# An antibody Fv against a ribosomal subunit interface protein

The target is a ribosomal subunit interface protein from Anatilimnocola, possibly a single domain of it: MLIQVNTDNHIEGKTSLQDWVRNEVDSSLGRFQPQLTRVEVFLSDVNSHKKSEVDKQCTVEARWSGLDPIAVTKNSPTVEEALAAALDSMIITLDSRIEKLRDAKRHSSMGSGGAEI

The starting Fv, numbered sequentially along each chain: VH: DVQLQESGPSLVKPSQTLSLTCSVTGDSITILGWSWIRKFPGNRLEYMGYVSDTGSTYYNPSLKSRISITRDTSKNQYYLDLNSVTTEDTATYYCANYSLSYWGQGTLVTVSA VL: DIVLTQSPATLSVTPGNSVSLSCRASQSVSIRLHWYQQKSHESPRLLIKFASSLMSGIPSRFSGSGSGTDFTLSINSVETEDFGMYFCQQDSNWPLTFGGGTKLEIK

The predicted pose of the binder on its target:
């Protein structure tokens, strides 16, 4: 699985941050291979206000073989919490996609509707 | 590689403040957050709290009136202060990174008259 | 707080046999359940992250399974260096919590 980490101008994209993000993504989303082929993580600091504001943003974009990409975005006071929240939402979304595909195949009918966020 | 080492007194008297230092090497404490954990006699582990990359602090509600976590970025160190200790605060204290994948060796602190 | 209940509290095993350790959460933690080993006079060592992801350098005889509330750590063909304490830990909800531990000891 290819994992790419992108940071904006306000977050220093040091190797230790990138390695940590790659490890978190691989250990949490690796179970969705081989269908999950690429994950892109975008980290930004929307406002550099300390402590009382939700100012870290994490977007996780997952590319699934043969289907449209899924993206989730979460905001939190810290990078760690933003990534954790985004990965939690992505796991739920990917699990739901798998279940809808299995249900559609099992019932031989139009599956119940649209993507969950 | 990242290494963490706890230091501080091994004996603290009741009602005093327990103060510990974690020295971090191999990574900057300003990139990600850092934690304090303790293990009581009888093998019960308690997550105490952490300090973020920006210096914001998050404490276990069970300790929030007594705990303070601070840092000195120029020394690449962060600190635990636990106020008004009792014998029930006797434990091995660990520093660790946020994801709890790197741990210090631990330091036993005994609270006794 | 999310309570993690580990069972059994103590597990006696002859080296070469396989074992399973249980961790039950008081509410769903999804896959945010991690396993640690702690031997005497050592720091906790992360074995498995996100229920089933084996950490680098951990022997392949260790495996994890489960999601939601019920989780299992399995050790295939226990070796003498595996004896010690095993803890589960969740980071789904603040504050982070640990299970009470399972002591793995020689029979």
């Amino acid at each position: 699985m290819l994992i790419q980490v992108n940071t904006d101008n306000h977050i220093e994209g040091k190797t230790s941050l990138q390695d940590w993000v790659r490890n978190e993504v691989d250990s949490s989303l690796g179970r969705f291979q081989p269908q999950l082929t690429r994950v892109e993580v975008f980290l930004s600091d929307v406002n550099s206000h300390k402590k009382s504001e939700v100012d870290k943003q994490c977007t996780v974009e997952a590319r699934w073989s043969g289907l449209d990409p899924i993206a989730v975005t979460k905001n939190s006071p810290t990078v760690e919490e933003a990534l954790a929240a985004a990965l939690d939402s992505m796991i739920i979304t990917l699990d739901s996609r798998i279940e809808k595909l299995r249900d559609a195949k099992r019932h031989s009918s139009m599956g119940s509707g649209g993507a969950e966020i | 590689d990242v290494q963490l080492q706890e230091s501080g007194p091994s004996l603290v008297k009741p009602s005093q403040t327990l103060s510990l230092t974690c020295s971090v090497t191999g990574d900057s404490i300003t990139i990600l957050g850092w934690s304090w954990i303790r293990k009581f006699p009888g093998n019960r582990l308690e997550y105490m709290g952490y300090v973020s990359d920006t210096g914001s602090t998050y404490y276990n509600p069970s300790l929030k009136s007594r705990i303070s976590i601070t840092r000195d970025t120029s020394k690449n160190q962060y600190y635990l202060d636990l106020n008004s200790v009792t014998t029930e605060d006797t434990a091995t204290y660990y520093c660790a990174n946020y994801s709890l994948s790197y741990w210090g060796q631990g330091t036993l602190v005994t609270v006794s008259a | 707080d999310i309570v993690l209940t580990q069972s059994p509290a103590t597990l006696s095993v002859t080296p070469g046999n396989s074992v399973s350790l249980s961790c039950r959460a008081s509410q769903s933690v999804s896959i945010r359940l991690h396993w640690y080993q702690q031997k005497s006079h050592e720091s906790p060592r992360l074995l498995i992250k996100f229920a089933s992801s084996l950490m680098s350098g951990i022997p392949s005889r260790f495996s994890g399974s489960g999601s939601g509330t019920d989780f299992t750590l399995s050790i295939n063909s226990v070796e003498t260096e595996d004896f010690g304490m095993y803890f589960c830990q969740q980071d789904s909800n603040w504050p982070l919590t640990f299970g009470g531990g399972t002591k793995l000891e020689i029979k």

All structures and effects on binding described here were computed, and none has been tested experimentally.

## CDR-L1 and CDR-H2

The first step was VL R32Y in CDR-L1. The arginine formed a salt bridge with target D88, hydrogen-bonded to the backbone of A84 and packed against both helical residues. Computed binding fell sharply, and no reliable pose emerged. Tyrosine has no positive charge to pair with D88, which probably mattered.

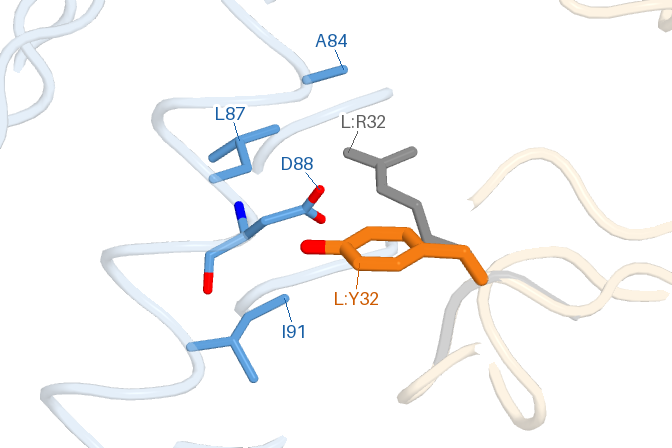
VL R32Y overlaid on the reference pose near target A84, L87, D88 and I91, with the old side chain gray, the new one orange and the target blue. Each close-up shows one of several predicted models, with close polar atoms joined by dashes; the discussion ignores those that don't recur across predictions.

VH Y50V shortened a CDR-H2 residue that only grazed target T78 and E81. The result was a large predicted loss, with no dependable binding mode. Such light contacts do not explain it, though the ring may have supported neighboring loops.

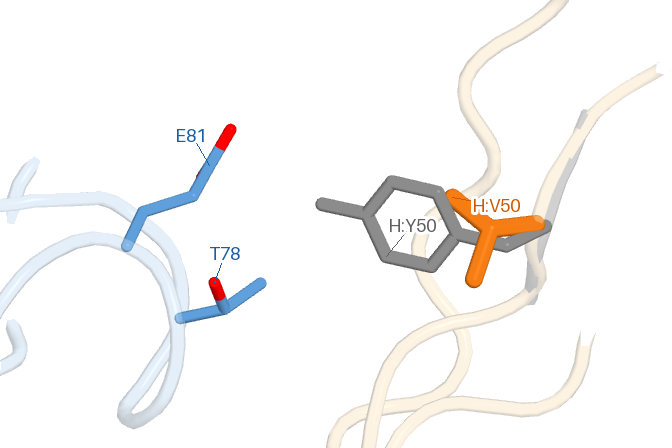
VH Y50V overlaid on the reference pose near target T78 and E81.

VL R32I put a branched hydrocarbon in place of the arginine that held target A84 and D88. This variant was a far poorer predicted binder and could not be placed confidently. Hydrophobic bulk apparently could not replace the polar bonds.

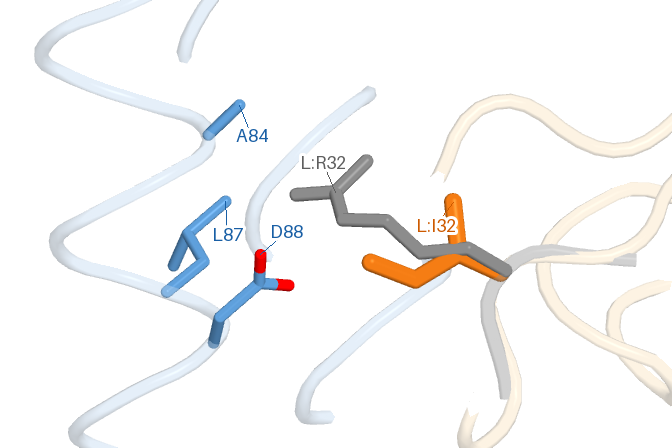
VL R32I overlaid on the reference pose near target A84, L87 and D88.

## CDR-L2 and the VH loops

In CDR-L2, VL S52I replaced a serine that hydrogen-bonded to target R31. Computed binding went up, and this design became the reference. The isoleucine packed against that arginine, while VL S53 gained a hydrogen bond to the backbone of target S27. Arginine has a long aliphatic stem, which may offer a good surface for a nonpolar neighbor.

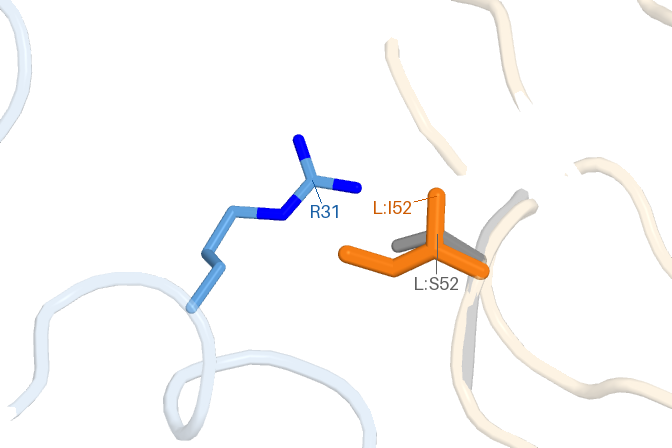
VL S52I beside target R31.

The next step combined VH L32D and VH S52Y. The CDR-H1 leucine lay against target L17, W20 and E80, whereas the CDR-H2 serine just brushed T78. The pair was predicted to be strongly deleterious, leaving the pose uncertain. An aspartate would plausibly fare badly between hydrophobic residues and a glutamate, but the larger tyrosine could also have contributed.

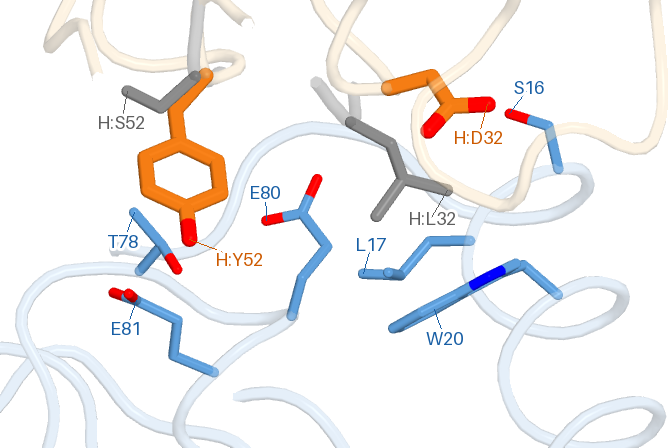
VH L32D and VH S52Y overlaid on the reference pose near target S16, L17, W20, T78, E80 and E81.

VH Y98Q changed a CDR-H3 tyrosine that rested on target W20 and E80. It was predicted to weaken binding. Glutamine kept the E80 contact but lost W20, and new packing between VH S52 and target T78 seemingly did not make up for it in this background.

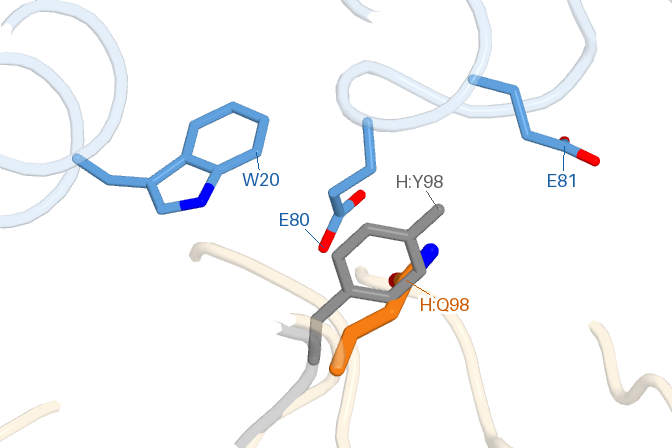
VH Y98Q with target W20, E80 and E81.

## CDR-L1 and CDR-L3

VL R32N tested a small polar residue where arginine bonded to target A84 and D88. Computed binding dropped steeply, and no convincing pose was found. Asparagine can donate hydrogen bonds, but it probably lacked the reach and charge needed here.

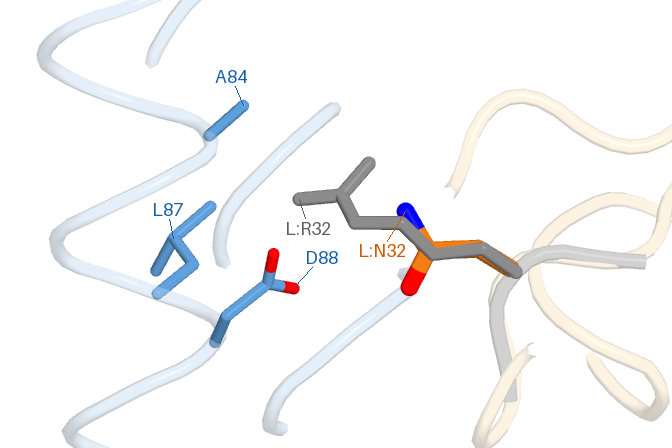
VL R32N overlaid on the reference pose near target A84, L87 and D88.

VL W94Y exchanged aromatics at a CDR-L3 position with no persistent target contact. The mutation was predicted to be roughly neutral and was not kept. Tyrosine made no stable contact either, consistent with the lack of effect, although VH Y58 lost its packing on target T78.

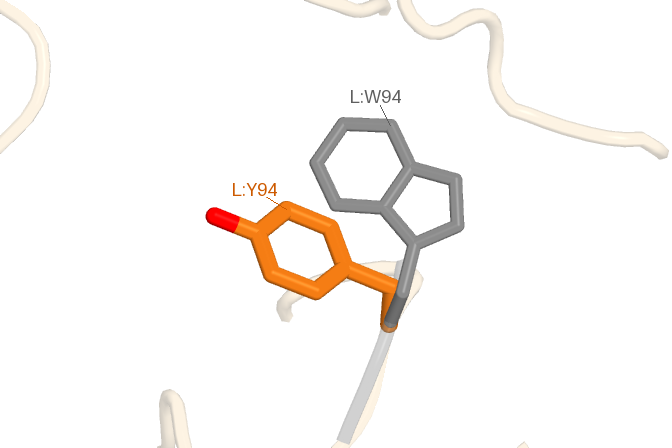
VL W94Y, with no target residue close enough to be drawn.

VL S30L enlarged a CDR-L1 serine that also had no lasting contact with the target. It gave a predicted gain and joined VL S52I in the reference. The leucine reached target D88, likely extending the buried surface along the helix already held by VL R32.

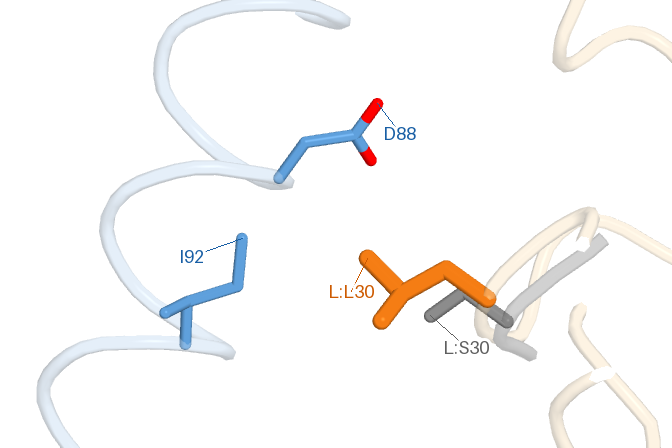
VL S30L with target D88 and I92.

## CDR-H3 and the other loops

VH Y98F and VL F50Y came together, removing one hydroxyl and adding another. The VH tyrosine contacted target E80. The VL phenylalanine, in CDR-L2, lay across target E24, S27 and S28, with a backbone hydrogen bond to R31. Computed binding went down. Both new rings preserved those contacts, and VL Y50 even added a hydrogen bond to target E24, so the contacts do not account for the loss.

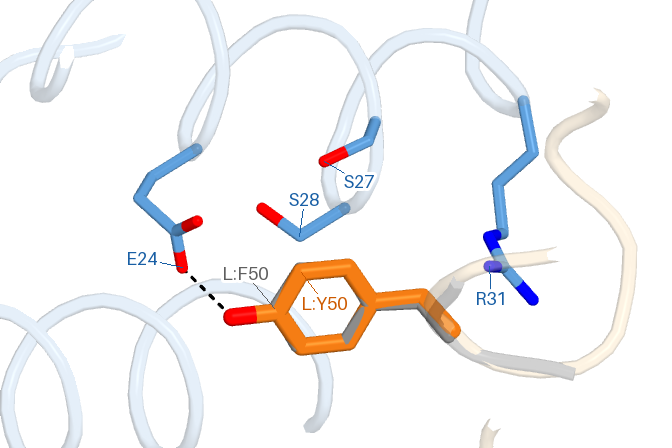
VL F50Y with target E24, S27, S28 and R31.

VH I31Y was paired with VH Y98G. The CDR-H1 isoleucine touched target E12, K14 and L17, and the tyrosine leaned on E80. The double mutant was a poorer predicted binder. VH Y31 packed on target S16 instead of the earlier partners, and glycine scarcely reached E80. Either loss of packing could have been responsible.

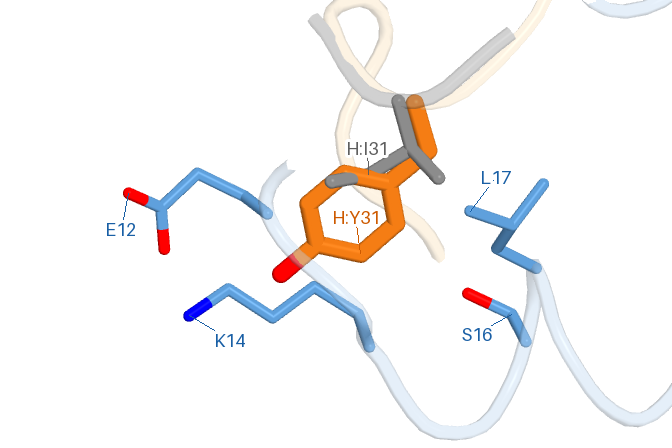
VH I31Y with target E12, K14, S16 and L17.

VH Y98Q and VL W94Y were then tried together, at positions that respectively packed on target E80 and made no steady contact. The combination was predicted to strengthen binding, and both mutations entered the reference. VH Q98 retained E80 and hydrogen-bonded to target T78, while VL Y94 packed on target E81. VH Y50 now rested on target T78 and E81, VH L32 reached target V79, and VH D53 no longer sat close to the like charge of target E80.

Neither mutation had helped alone. Together they may have let the Fv settle differently around target T78 to E81, although the single mutants also lacked VL S30L.

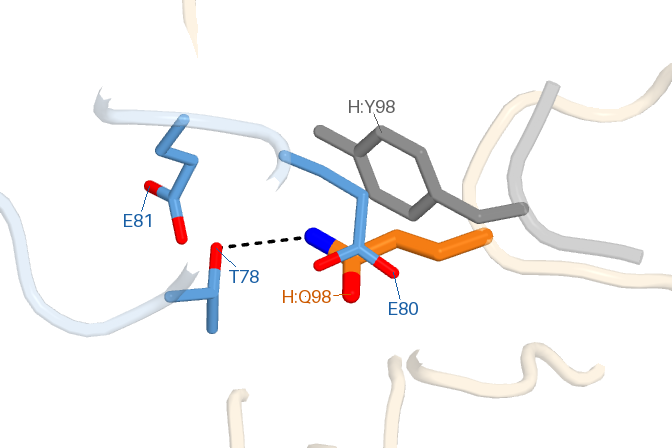
VH Y98Q with target T78, E80 and E81.

## Positions 31 and 32

VL R32L revisited the arginine, still bonded to target A84 and D88. A large predicted loss followed, with no trustworthy pose. Like tyrosine, isoleucine and asparagine, leucine could not form the salt bridge, suggesting that this position needs a long, positive side chain.

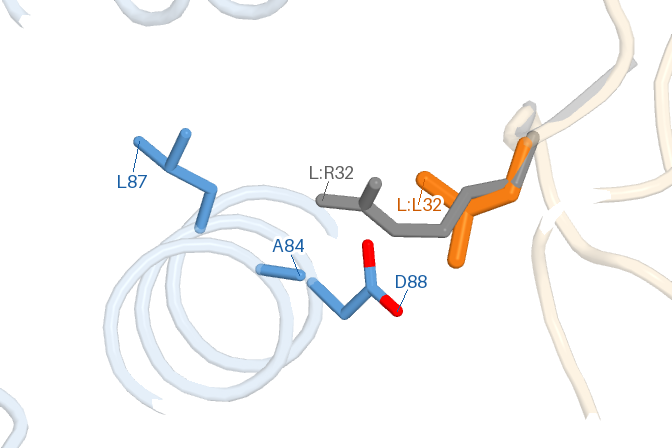
VL R32L overlaid on the reference pose near target A84, L87 and D88.

VH I31R introduced a charge where isoleucine nestled against target K14 and L17. It was predicted to weaken binding greatly, and the pose was unresolved. Arginine may have been repelled by the lysine and fitted poorly against the leucine.

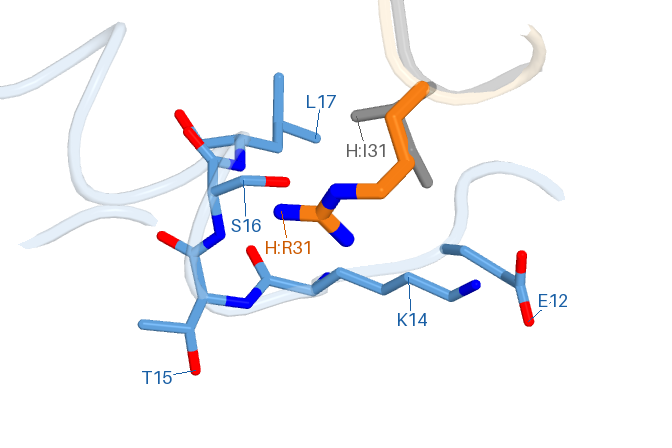
VH I31R overlaid on the reference pose near target E12, K14, T15, S16 and L17.

## The aromatics at 50, CDR-H1 and CDR-L2

VH Y50N and VL F50L removed a ring from each chain. The tyrosine packed on target T78 and E81 and hydrogen-bonded to E81, while the phenylalanine covered target E24, S27 and S28. The pair was predicted to be deleterious. Asparagine made no stable contact, and leucine lost E24 but kept the serines and the backbone bond to target R31. VH I31 picked up target E12. The smaller side chains probably covered too little surface, though their effects could not be separated.

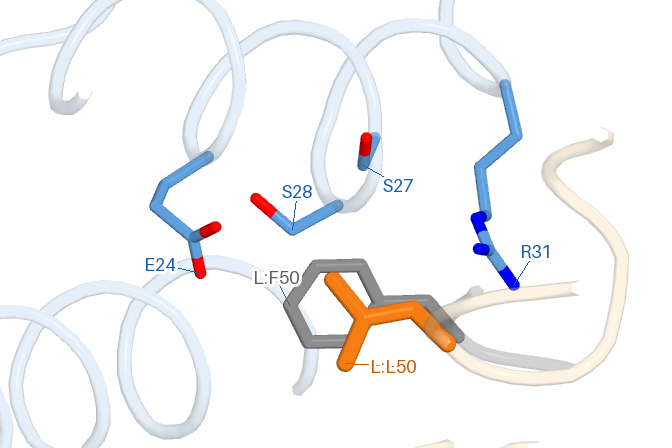
VL F50L with target E24, S27, S28 and R31.

VH L32G was combined with VL I52H. The leucine contacted target L17, W20, V79 and E80, and the isoleucine lay along target R31. Computed binding went far down, with no well-defined pose. Glycine presumably left a hydrophobic patch uncovered, but histidine may also have suited the target arginine poorly.

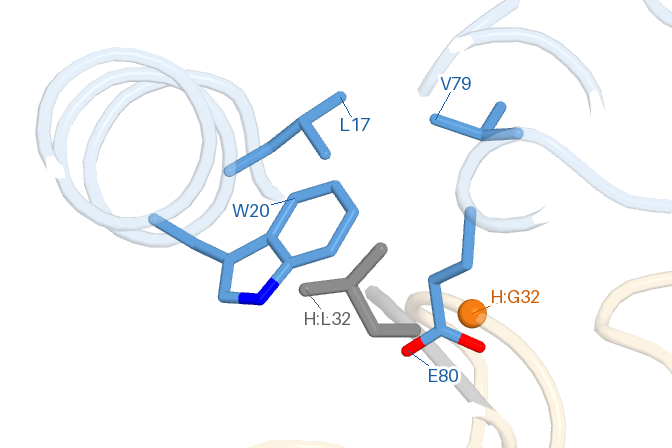
VH L32G overlaid on the reference pose near target L17, W20, V79 and E80.

## The whole interface

The best design carried VH Y98Q with VL S30L, S52I and W94Y. It had a confidently modeled interface and was a far better predicted binder than the starting Fv.

Its sequence was: VH: DVQLQESGPSLVKPSQTLSLTCSVTGDSITILGWSWIRKFPGNRLEYMGYVSDTGSTYYNPSLKSRISITRDTSKNQYYLDLNSVTTEDTATYYCANQSLSYWGQGTLVTVSA VL: DIVLTQSPATLSVTPGNSVSLSCRASQSVLIRLHWYQQKSHESPRLLIKFAISLMSGIPSRFSGSGSGTDFTLSINSVETEDFGMYFCQQDSNYPLTFGGGTKLEIK

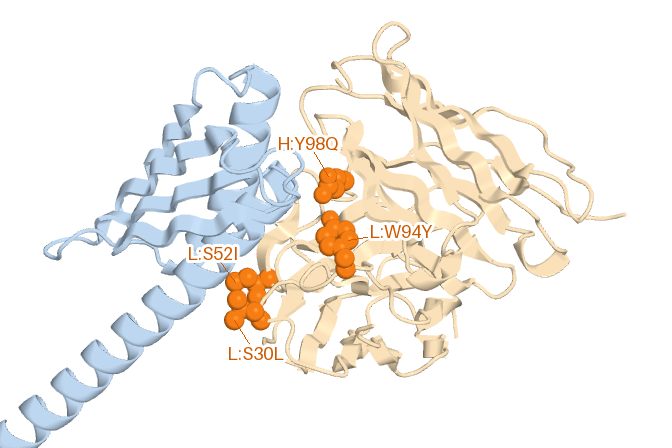
The final complex, with the target pale blue, the binder pale orange and side chains that differ from the start as orange spheres.

The predictions most clearly favored arginine at VL 32, facing target A84 and D88. Beside it, they favored nonpolar side chains: VL L30 on target D88, I91 and I92, and VL I52 on target R31. VL F50 covered target E24, S27 and S28. Contacts left untested included VL I31 on target S28, R31 and I91, and the salt bridges from VL K49 to target E24 and VH D53 to target K56.

On the other side, the models favored aliphatic VH I31 and L32 against the patch around target L17 and W20. Target T78 to E81 suited side chains that can both pack and hydrogen-bond, namely VH Y50 and the pair VH Q98 and VL Y94.

The predictions argued against uncharged residues at VL 32, arginine at VH 31 and valine at VH 50. Evidence against aspartate or glycine at VH 32, and against changing VL F50, came only from double mutants and was less certain.